# Designing a nanobody for a DUF7768 protein

A tryptophan marks the site we are working on. It sits in a loop near the C-terminus of a DUF7768 domain-containing protein from [Ochrobactrum] quorumnocens, alongside a second tryptophan, a short strand and an acidic helix.

The target sequence: MDGYTILQERCNDNEQPLVIIETPYSGDVEANTAYARVGLLDSLRRGEAPIVSHLLHTQVLDNMRPDERSLGIKAGLAWYQAATKCVVYTDRGISGGTERGIDRAEQHGVAIECRWLEKNAWLAGENSEQH

The starting nanobody: EVQLVESGGGLVQAGESLRLSCAASGSIRRILTMGWYRQPPGKQREGVAAIQLNDDTVYAESVKGRFAISKANAKNTVYLQMNSLRPEDTAVYYCKVLAGRRTYWGQGTQVTVSS

Predicted structure:
């Protein structure tokens, strides 16, 4: 078997798509982290290879320190160089971090996909809102 | 800042159809979700239908099979095709748009379905 055949077979490999998960972090951090974990699991169950940068970076960086927050944001956005998709979970609204992620995805030509984790919550929760 | 303009409401007979439109204008950040809510007389506002950027949709059970949501991205416009209308569909219909970080609401358009 020649090297071209082996490389061609590897190129046809069914590797999971690399995706960047965008969910809020700041604010109610405990609730947002729990939400992000559910989004991560949803992505994994779809056969994706997800990165949720704030679930990773806040383990070692203090988001209350501006220099460390900036470092984490910068590192998180750098993944868009390699990602195939920007996945936004919209149930809890859109954070400034999510908006930065979407902007970076567009700069790299990365497709954006929006998801609800709980479609019924969208319909039911909105019934109590005021104009 | 985003402005929403709703149109297409009115008075119709039961069994007829209406098509609502909502056009977003102004300083438009990318639109992620567009949808419709309604407030029947004397009742709380309820979700009707929504469409995501990637065309995923959700419908209230009471309107499935009768209403269809769609959008024209080039026009920043969402539509609600309302078929087989019933008197219980009588409500003020509101457009809701998630653009960037903000949620915007239209002023509402009256739909009245007489028996």
């Amino acid at each position: 078997m020649d090297g071209y055949t082996i490389l061609q077979e590897r190129c046809n490999d069914n590797e999971q798509p690399l995706v960047i998960i965008e969910t809020p972090y700041s604010g109610d951090v405990e609730a947002n982290t729990a939400y992000a974990r559910v989004g991560l699991l949803d992505s994994l169950r779809r056969g994706e290879a997800p990165i949720v940068s704030h679930l990773l970076h806040t383990q070692v960086l203090d988001n209350m320190r501006p220099d460390e927050r900036s470092l984490g944001i910068k590192a998180g956005l750098a993944w868009y160089q390699a990602a195939t998709k920007c996945v936004v979970y919209t149930d809890r609204g859109i954070s400034g971090g999510t908006e930065r992620g979407i902007d970076r995805a567009e700069q790299h030509g990365v497709a954006i996909e929006c998801r609800w984790l709980e479609k019924n919550a969208w319909l039911a929760g909105e019934n109590s809102e005021q104009h | 800042e985003v402005q929403l303009v709703e149109s297409g409401g009115g008075l119709v007979q039961a069994g007829e159809s209406l098509r609502l439109s909502c056009a977003a204008s102004g300083s438009i950040r990318r639109i992620l979700t567009m949808g419709w809510y309604r407030q029947p007389p004397g009742k709380q506002r309820e979700g009707v239908a929504a469409i995501q950027l990637n065309d995923d949709t959700v419908y209230a059970e009471s309107v499935k099979g009768r209403f269809a949501i769609s959008k024209a991205n080039a026009k920043n416009t969402v539509y609600l095709q309302m078929n087989s209308l019933r008197p219980e569909d009588t409500a003020v219909y509101y457009c809701k748009v998630l653009a960037g970080r903000r949620t915007y609401w239209g002023q509402g358009t009256q739909v009245t379905v007489s028996s």

Every structure here is computed, and every verdict on binding is a prediction drawn from a modelled interface rather than a measurement. Residues are numbered sequentially along each chain, not by an antibody scheme. All edits are to the nanobody, and each mutant is built on and compared with the best design so far, the template.

## 1. D56S and L98F

Problem: In CDR2, D56 forms a salt bridge with target K119. In CDR3, L98 rests against target I94. Is the D56S, L98F mutant an improvement or a regression?

Solution: A large predicted regression, with no reliable binding position. Losing the charge pair or crowding I94 could each be responsible.

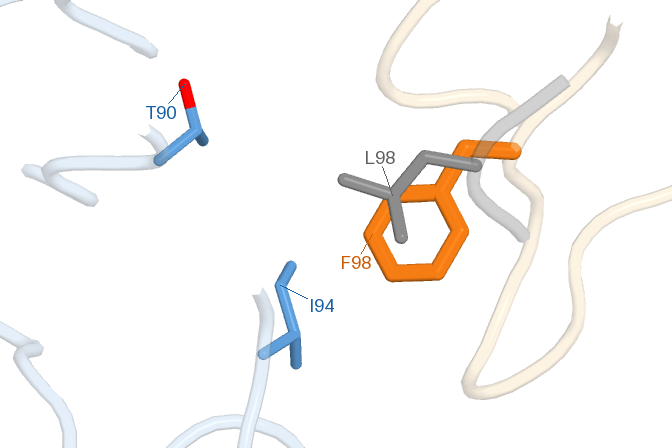
L98F beside target T90 and I94, with the old side chain gray, the new one orange and target residues blue. Dashes in these pictures mark polar contacts in a single prediction; a bond that most other predictions lack is treated as absent in the text.

## 2. A50V

Problem: A50, in CDR2, lies against the target's tryptophans, W116 and W122. How should A50V rank against the template?

Solution: Below it, in the prediction. Valine reaches both rings, but nanobody Q52 trades its hydrogen bond to target T90 for one to the backbone of target C114, while nanobody L53 and N54 lose their hold on C114. The extra bulk probably nudges CDR2 out of place.

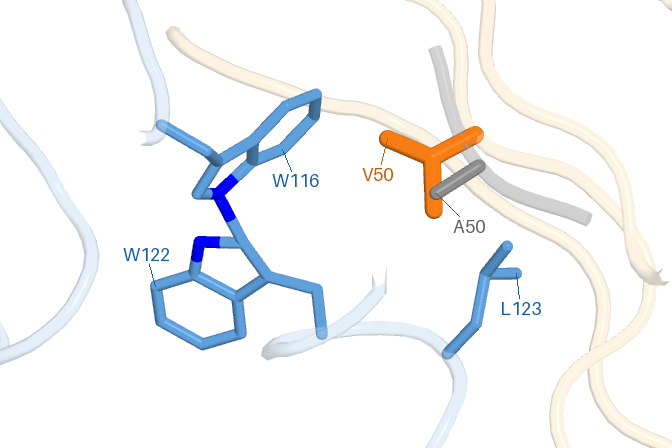
A50V with target W116, W122 and L123.

## 3. A50Q, T57V and G100R

Problem: A50 meets the tryptophans, T57 makes a backbone hydrogen bond to target K119, and G100 in CDR3 grazes target I94 and E99. Are A50Q, T57V and G100R tolerated together?

Solution: No, predicted affinity falls sharply, and the complex cannot be modelled with confidence. Glutamine may be too large for position 50, though any of the edits could contribute.

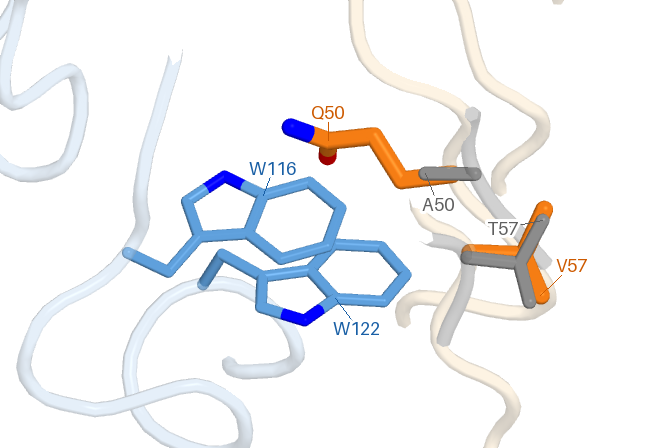
A50Q and T57V with target W116 and W122.

## 4. R30E

Problem: R30, in CDR1, leans on I102 of the target helix and forms salt bridges with its D103 and E106. What would you expect R30E to do to binding?

Solution: Weaken it greatly, the model suggests, and no convincing arrangement emerges. The likely cause is repulsion between the new glutamate and the acidic helix.

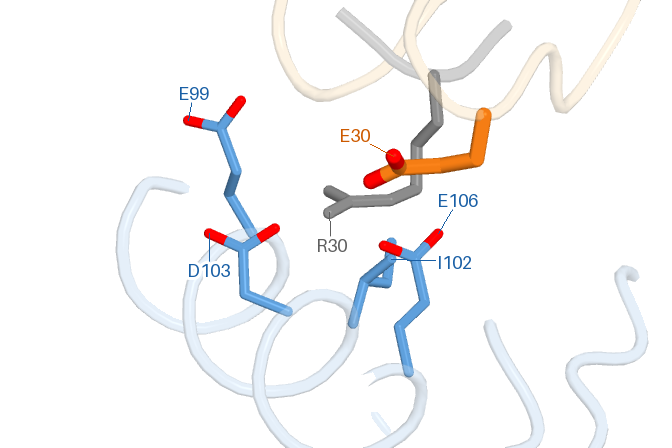
R30E facing target E99, I102, D103 and E106.

## 5. L53W

Problem: L53, in CDR2, sits against I112 and C114 on the target strand. Is the L53W mutant a weaker or stronger partner?

Solution: Much weaker, by prediction, with no dependable fit. Tryptophan is hydrophobic too, but its rigid rings probably need more room than this spot offers.

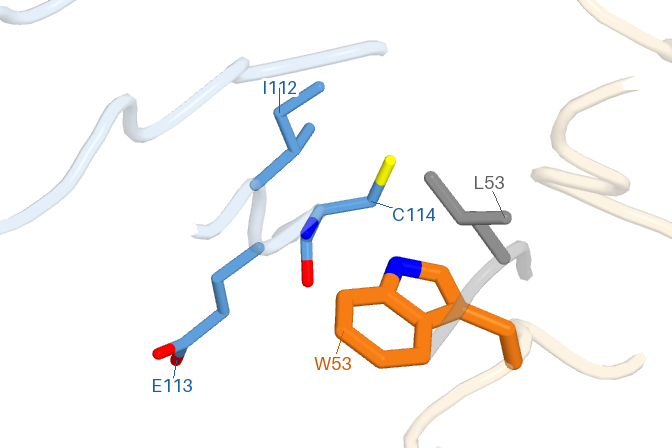
L53W beside target I112, E113 and C114.

## 6. R30Y and Q52N

Problem: R30 pairs with the helix acids. Q52, in CDR2, hydrogen-bonds to target T90 and contacts C114 and W116. Are R30Y and Q52N together an improvement or a regression?

Solution: A predicted regression. Y30 keeps the contact with target I102 and hydrogen-bonds to E99, but has no salt bridges. N52 bonds to the target's C114 backbone instead of T90. Nanobody R29 picks up target E106, while D56 and T57 lose their bonds to target K119. The cost cannot be assigned to either edit alone.

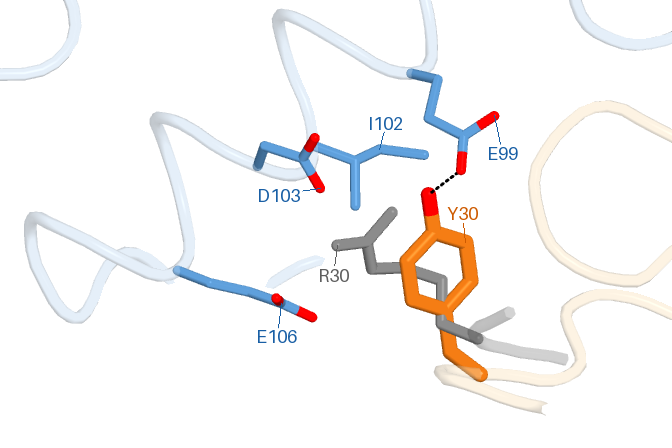
R30Y with target E99, I102, D103 and E106.

## 7. V58K

Problem: V58, in CDR2, touches W116, K119 and L123 in the target loop. Where should V58K rank?

Solution: Above the template in predicted binding, so K58 is carried forward. Lysine lies against both target tryptophans, and its long carbon chain may suit their flat faces. The contacts explain the gain only partly, since nanobody Y37, L53 and T57 each lose an interaction.

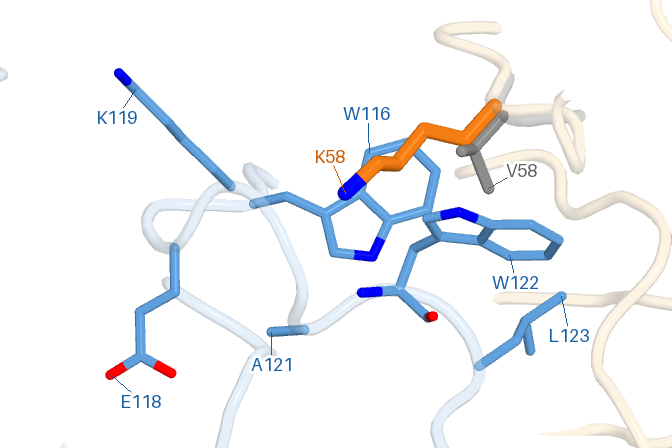
V58K among target W116, E118, K119, A121, W122 and L123.

## 8. T33E and G100S

Problem: T33, in CDR1, only brushes target T90 and W116, and G100 is just as loosely engaged with target I94 and E99. Are T33E and G100S tolerated without loss of affinity?

Solution: Yes, and predicted affinity even improves, so both join the template. E33 hydrogen-bonds to target T90 and W116, while S100 makes only glancing contact. The nanobody shifts, bringing its Q52 to target R115 and costing its R29 a salt bridge with target E99. The new hydrogen bonds are a plausible source of the gain, but this mutant does not separate the edits.

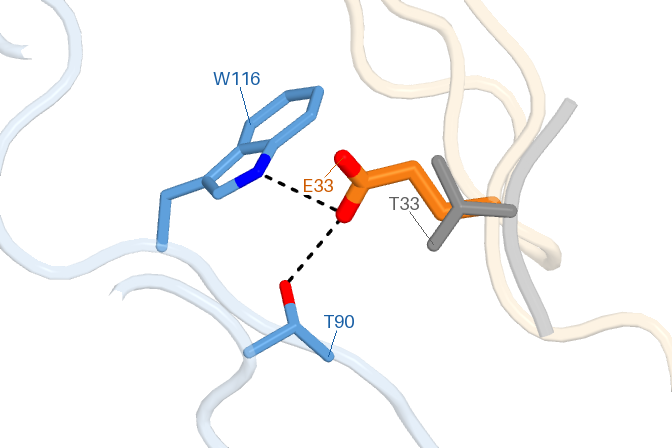
T33E with target T90 and W116.

## 9. S100F

Problem: S100 skims target I94, E99 and I102. What should S100F do to the strength of binding?

Solution: It is predicted to weaken it severely. The ring presses against target E99, I102 and D103, and nanobody R30 loses its salt bridge with D103. A bulky nonpolar group probably shields these acids from water and from their partners, so more contact need not help.

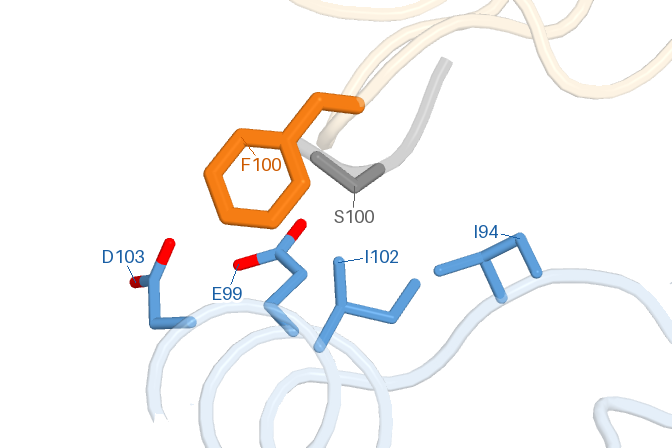
S100F with target I94, E99, I102 and D103.

## 10. K58L and Y59P

Problem: In the current template, K58 contacts target W116, K119 and W122 and hydrogen-bonds to the A121 backbone. Its neighbor Y59 lightly touches target K119 and W122. Do K58L and Y59P make a weaker or stronger partner?

Solution: Apparently neither, in the model, and the template stays. L58 keeps the side-chain contacts and adds target L123, which P59 grazes. As the nanobody shifts, its E33 and Y37 gain hydrogen bonds to target W122, while its D56 loses the K119 salt bridge. Gains and losses seem to cancel.

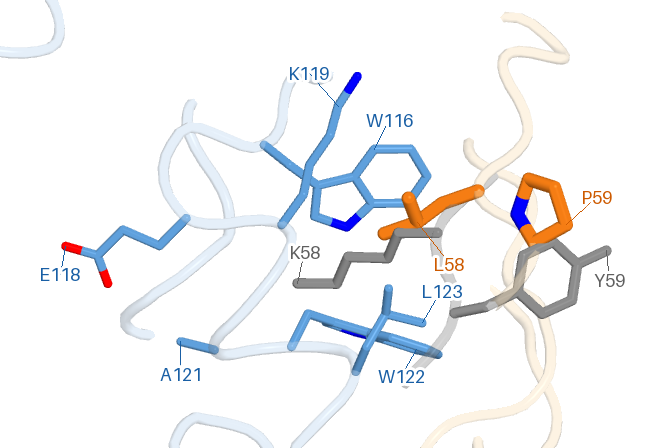
K58L and Y59P with target W116, E118, K119, A121, W122 and L123.

## 11. E33T

Problem: E33 hydrogen-bonds to target T90 and W116. Is E33T, which restores the starting residue, an improvement or a regression?

Solution: A regression, as computed. Threonine still touches W116 but makes neither hydrogen bond, presumably because it is too short. With S100 unchanged, this shows that E33 contributes to the prediction in its own right.

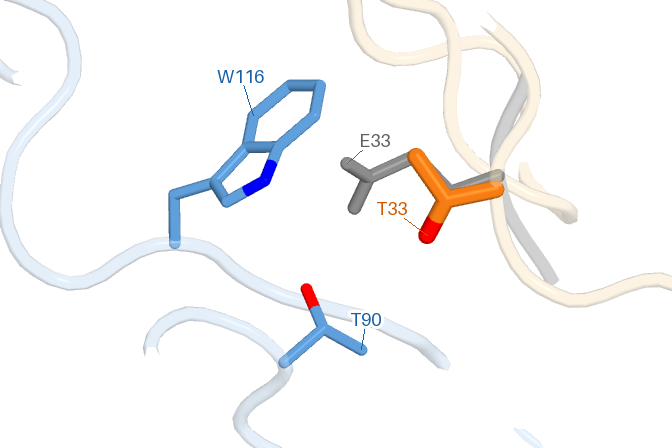
E33T beside target T90 and W116.

## 12. L32D and L98S

Problem: L32, in CDR1, nestles among target I94, I102 and C114, and L98 covers target T90 and I94. How should the L32D, L98S mutant rank?

Solution: Far below the template, with no trustworthy predicted complex. Both edits put polar groups on a largely hydrophobic patch, and burying an aspartate there is likely to be costly.

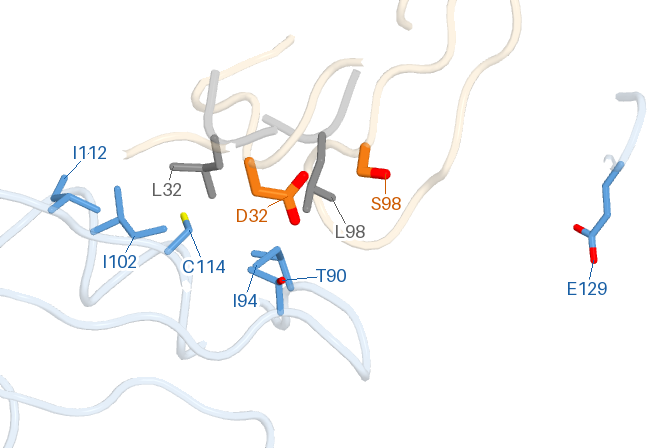
L32D and L98S with target T90, I94, I102, I112, C114 and E129.

## 13. R30K, A50L and Y59L

Problem: R30 engages target I102, D103 and E106, A50 meets the tryptophans, and Y59 skirts target K119 and W122. Are R30K, A50L and Y59L tolerated?

Solution: No, predicted affinity drops. K30 retains only the salt bridge with target E106. L50 still meets both rings and L59 remains peripheral, but nanobody D56 loses target W116 and K119. Crowding at position 50 would fit the earlier mutants, though it is not isolated here.

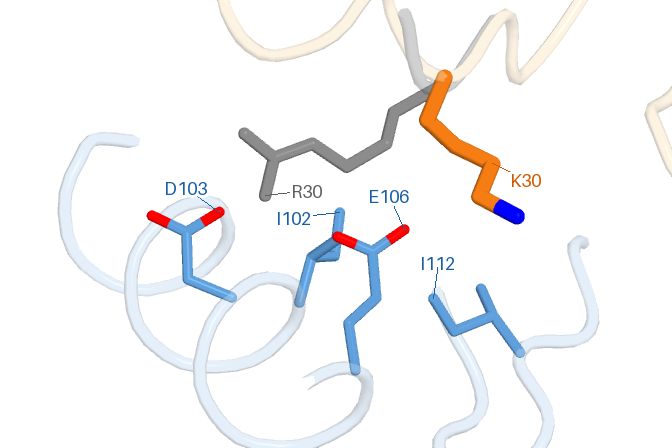
R30K with target I102, D103, E106 and I112.

## 14. R30Y, L53I and R101T

Problem: R30 bridges to target D103 and E106, L53 touches target I112 and C114, and R101 in CDR3 pairs with target E99. What would you expect from R30Y, L53I and R101T?

Solution: Weaker binding is the prediction. Y30 lies against target I102, E106 and I112, I53 keeps only C114, and T101 touches E99 without a salt bridge. Removing both arginines may leave the acidic helix short of partners.

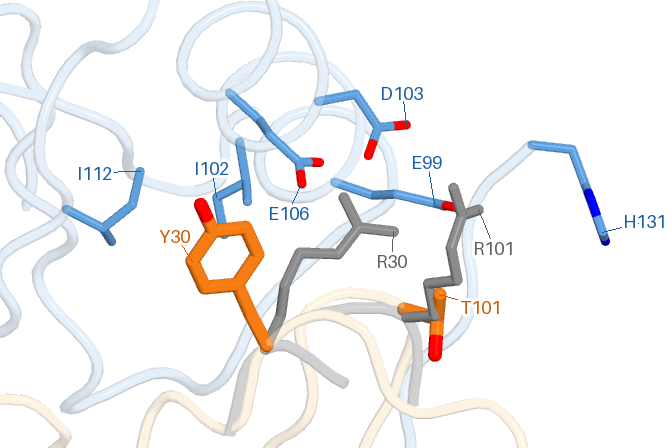
R30Y and R101T with target E99, I102, D103, E106, I112 and H131.

## 15. R30I, Q52N and R102G

Problem: R30 holds the helix, and Q52 contacts target C114 and W116 while hydrogen-bonding to T90 and the R115 backbone. The nanobody's R102, in CDR3, has no lasting target contact. Do R30I, Q52N and R102G make a weaker or stronger partner?

Solution: Stronger, the model indicates, and all three enter the template. I30 rests on target I102 and E106, N52 bonds to the target's C114 backbone, and G102 just reaches target I94. Salt bridges at position 30 thus appear dispensable, perhaps because nanobody R29 serves the same acids. No single edit can take the credit.

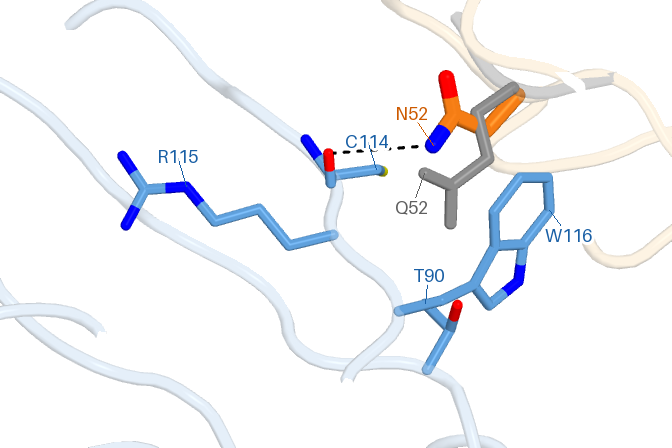
Q52N with target T90, C114, R115 and W116.

## 16. L32I, K58Y and A99L

Problem: L32 sits among target I94, I102 and C114, K58 spans the tryptophans and bonds to target A121, and the nanobody's A99 grazes target I94. Are L32I, K58Y and A99L an improvement or a regression?

Solution: A large predicted regression. I32 loses I94, Y58 loses W122 and A121, and L99 adds no firm contact. The nanobody shifts, and its D56 and T57 release target K119. Altered shapes at positions 32 and 58 may loosen both patches.

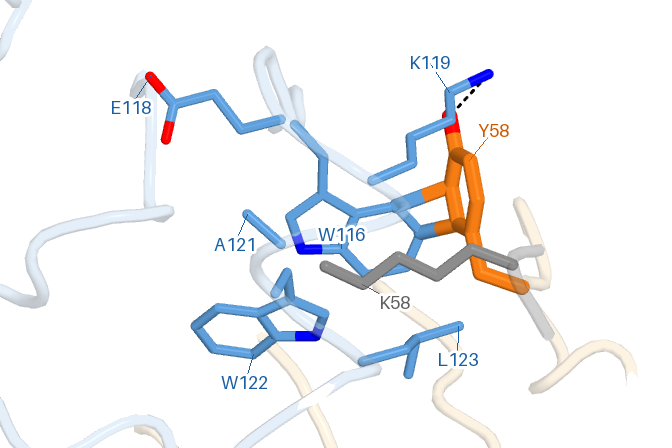
K58Y with target W116, E118, K119, A121, W122 and L123.

## 17. N52Q and K58V

Problem: N52 bonds to the backbone of target C114, and K58 to that of target A121. How should N52Q and K58V, both returns to starting residues, rank?

Solution: Below the template in predicted binding. Q52 bonds to target T90 and R115 instead, while V58 touches the loop without the A121 bond. This agrees with the earlier preference for lysine over valine and leaves the separate value of N52 unsettled.

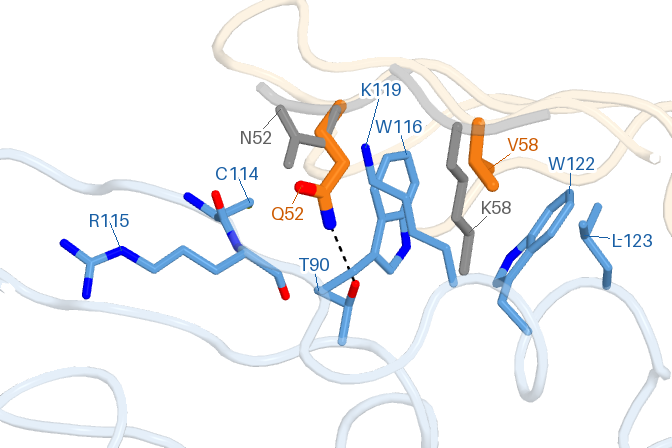
K58V and N52Q with target T90, C114, R115, W116, K119, W122 and L123.

## What this target wants

The best design is mutant 15, which carries R30I, T33E, Q52N, V58K, G100S and R102G. It is predicted to bind far better than the start, with a confidently modelled interface.

Its sequence: EVQLVESGGGLVQAGESLRLSCAASGSIRIILEMGWYRQPPGKQREGVAAINLNDDTKYAESVKGRFAISKANAKNTVYLQMNSLRPEDTAVYYCKVLASRGTYWGQGTQVTVSS

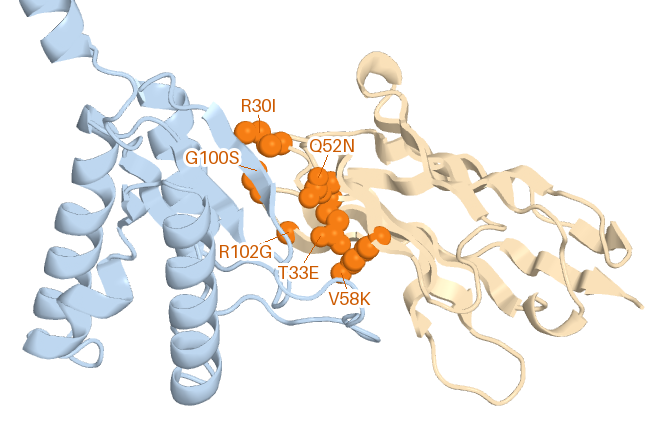
The final complex, with the target pale blue, the nanobody pale orange and side chains that differ from the start as orange spheres.

At the target's tryptophan loop, the predictions favor a small alanine at nanobody position 50 and a glutamate at 33 that can hydrogen-bond to target T90 and W116. Lysine beats valine at 58, though leucine holds level when paired with Y59P. Nanobody Y37 contacts target W122 and L123, while D56 and T57 hold target K119.

Across the target's hydrophobic patch of I94, I102, I112 and C114, the favored design keeps leucines at 32, 53 and 98. Its N52 and N54 hydrogen-bond to the C114 backbone.

At the acidic helix, nanobody R29 and R101 supply the salt bridges, leaving room for isoleucine at 30 beside a small serine at 100. The predictions argue against an acid at 30, large aromatics at 53 or 100, extra bulk at 50 and, on evidence from a combined edit, polar replacements at 32 and 98.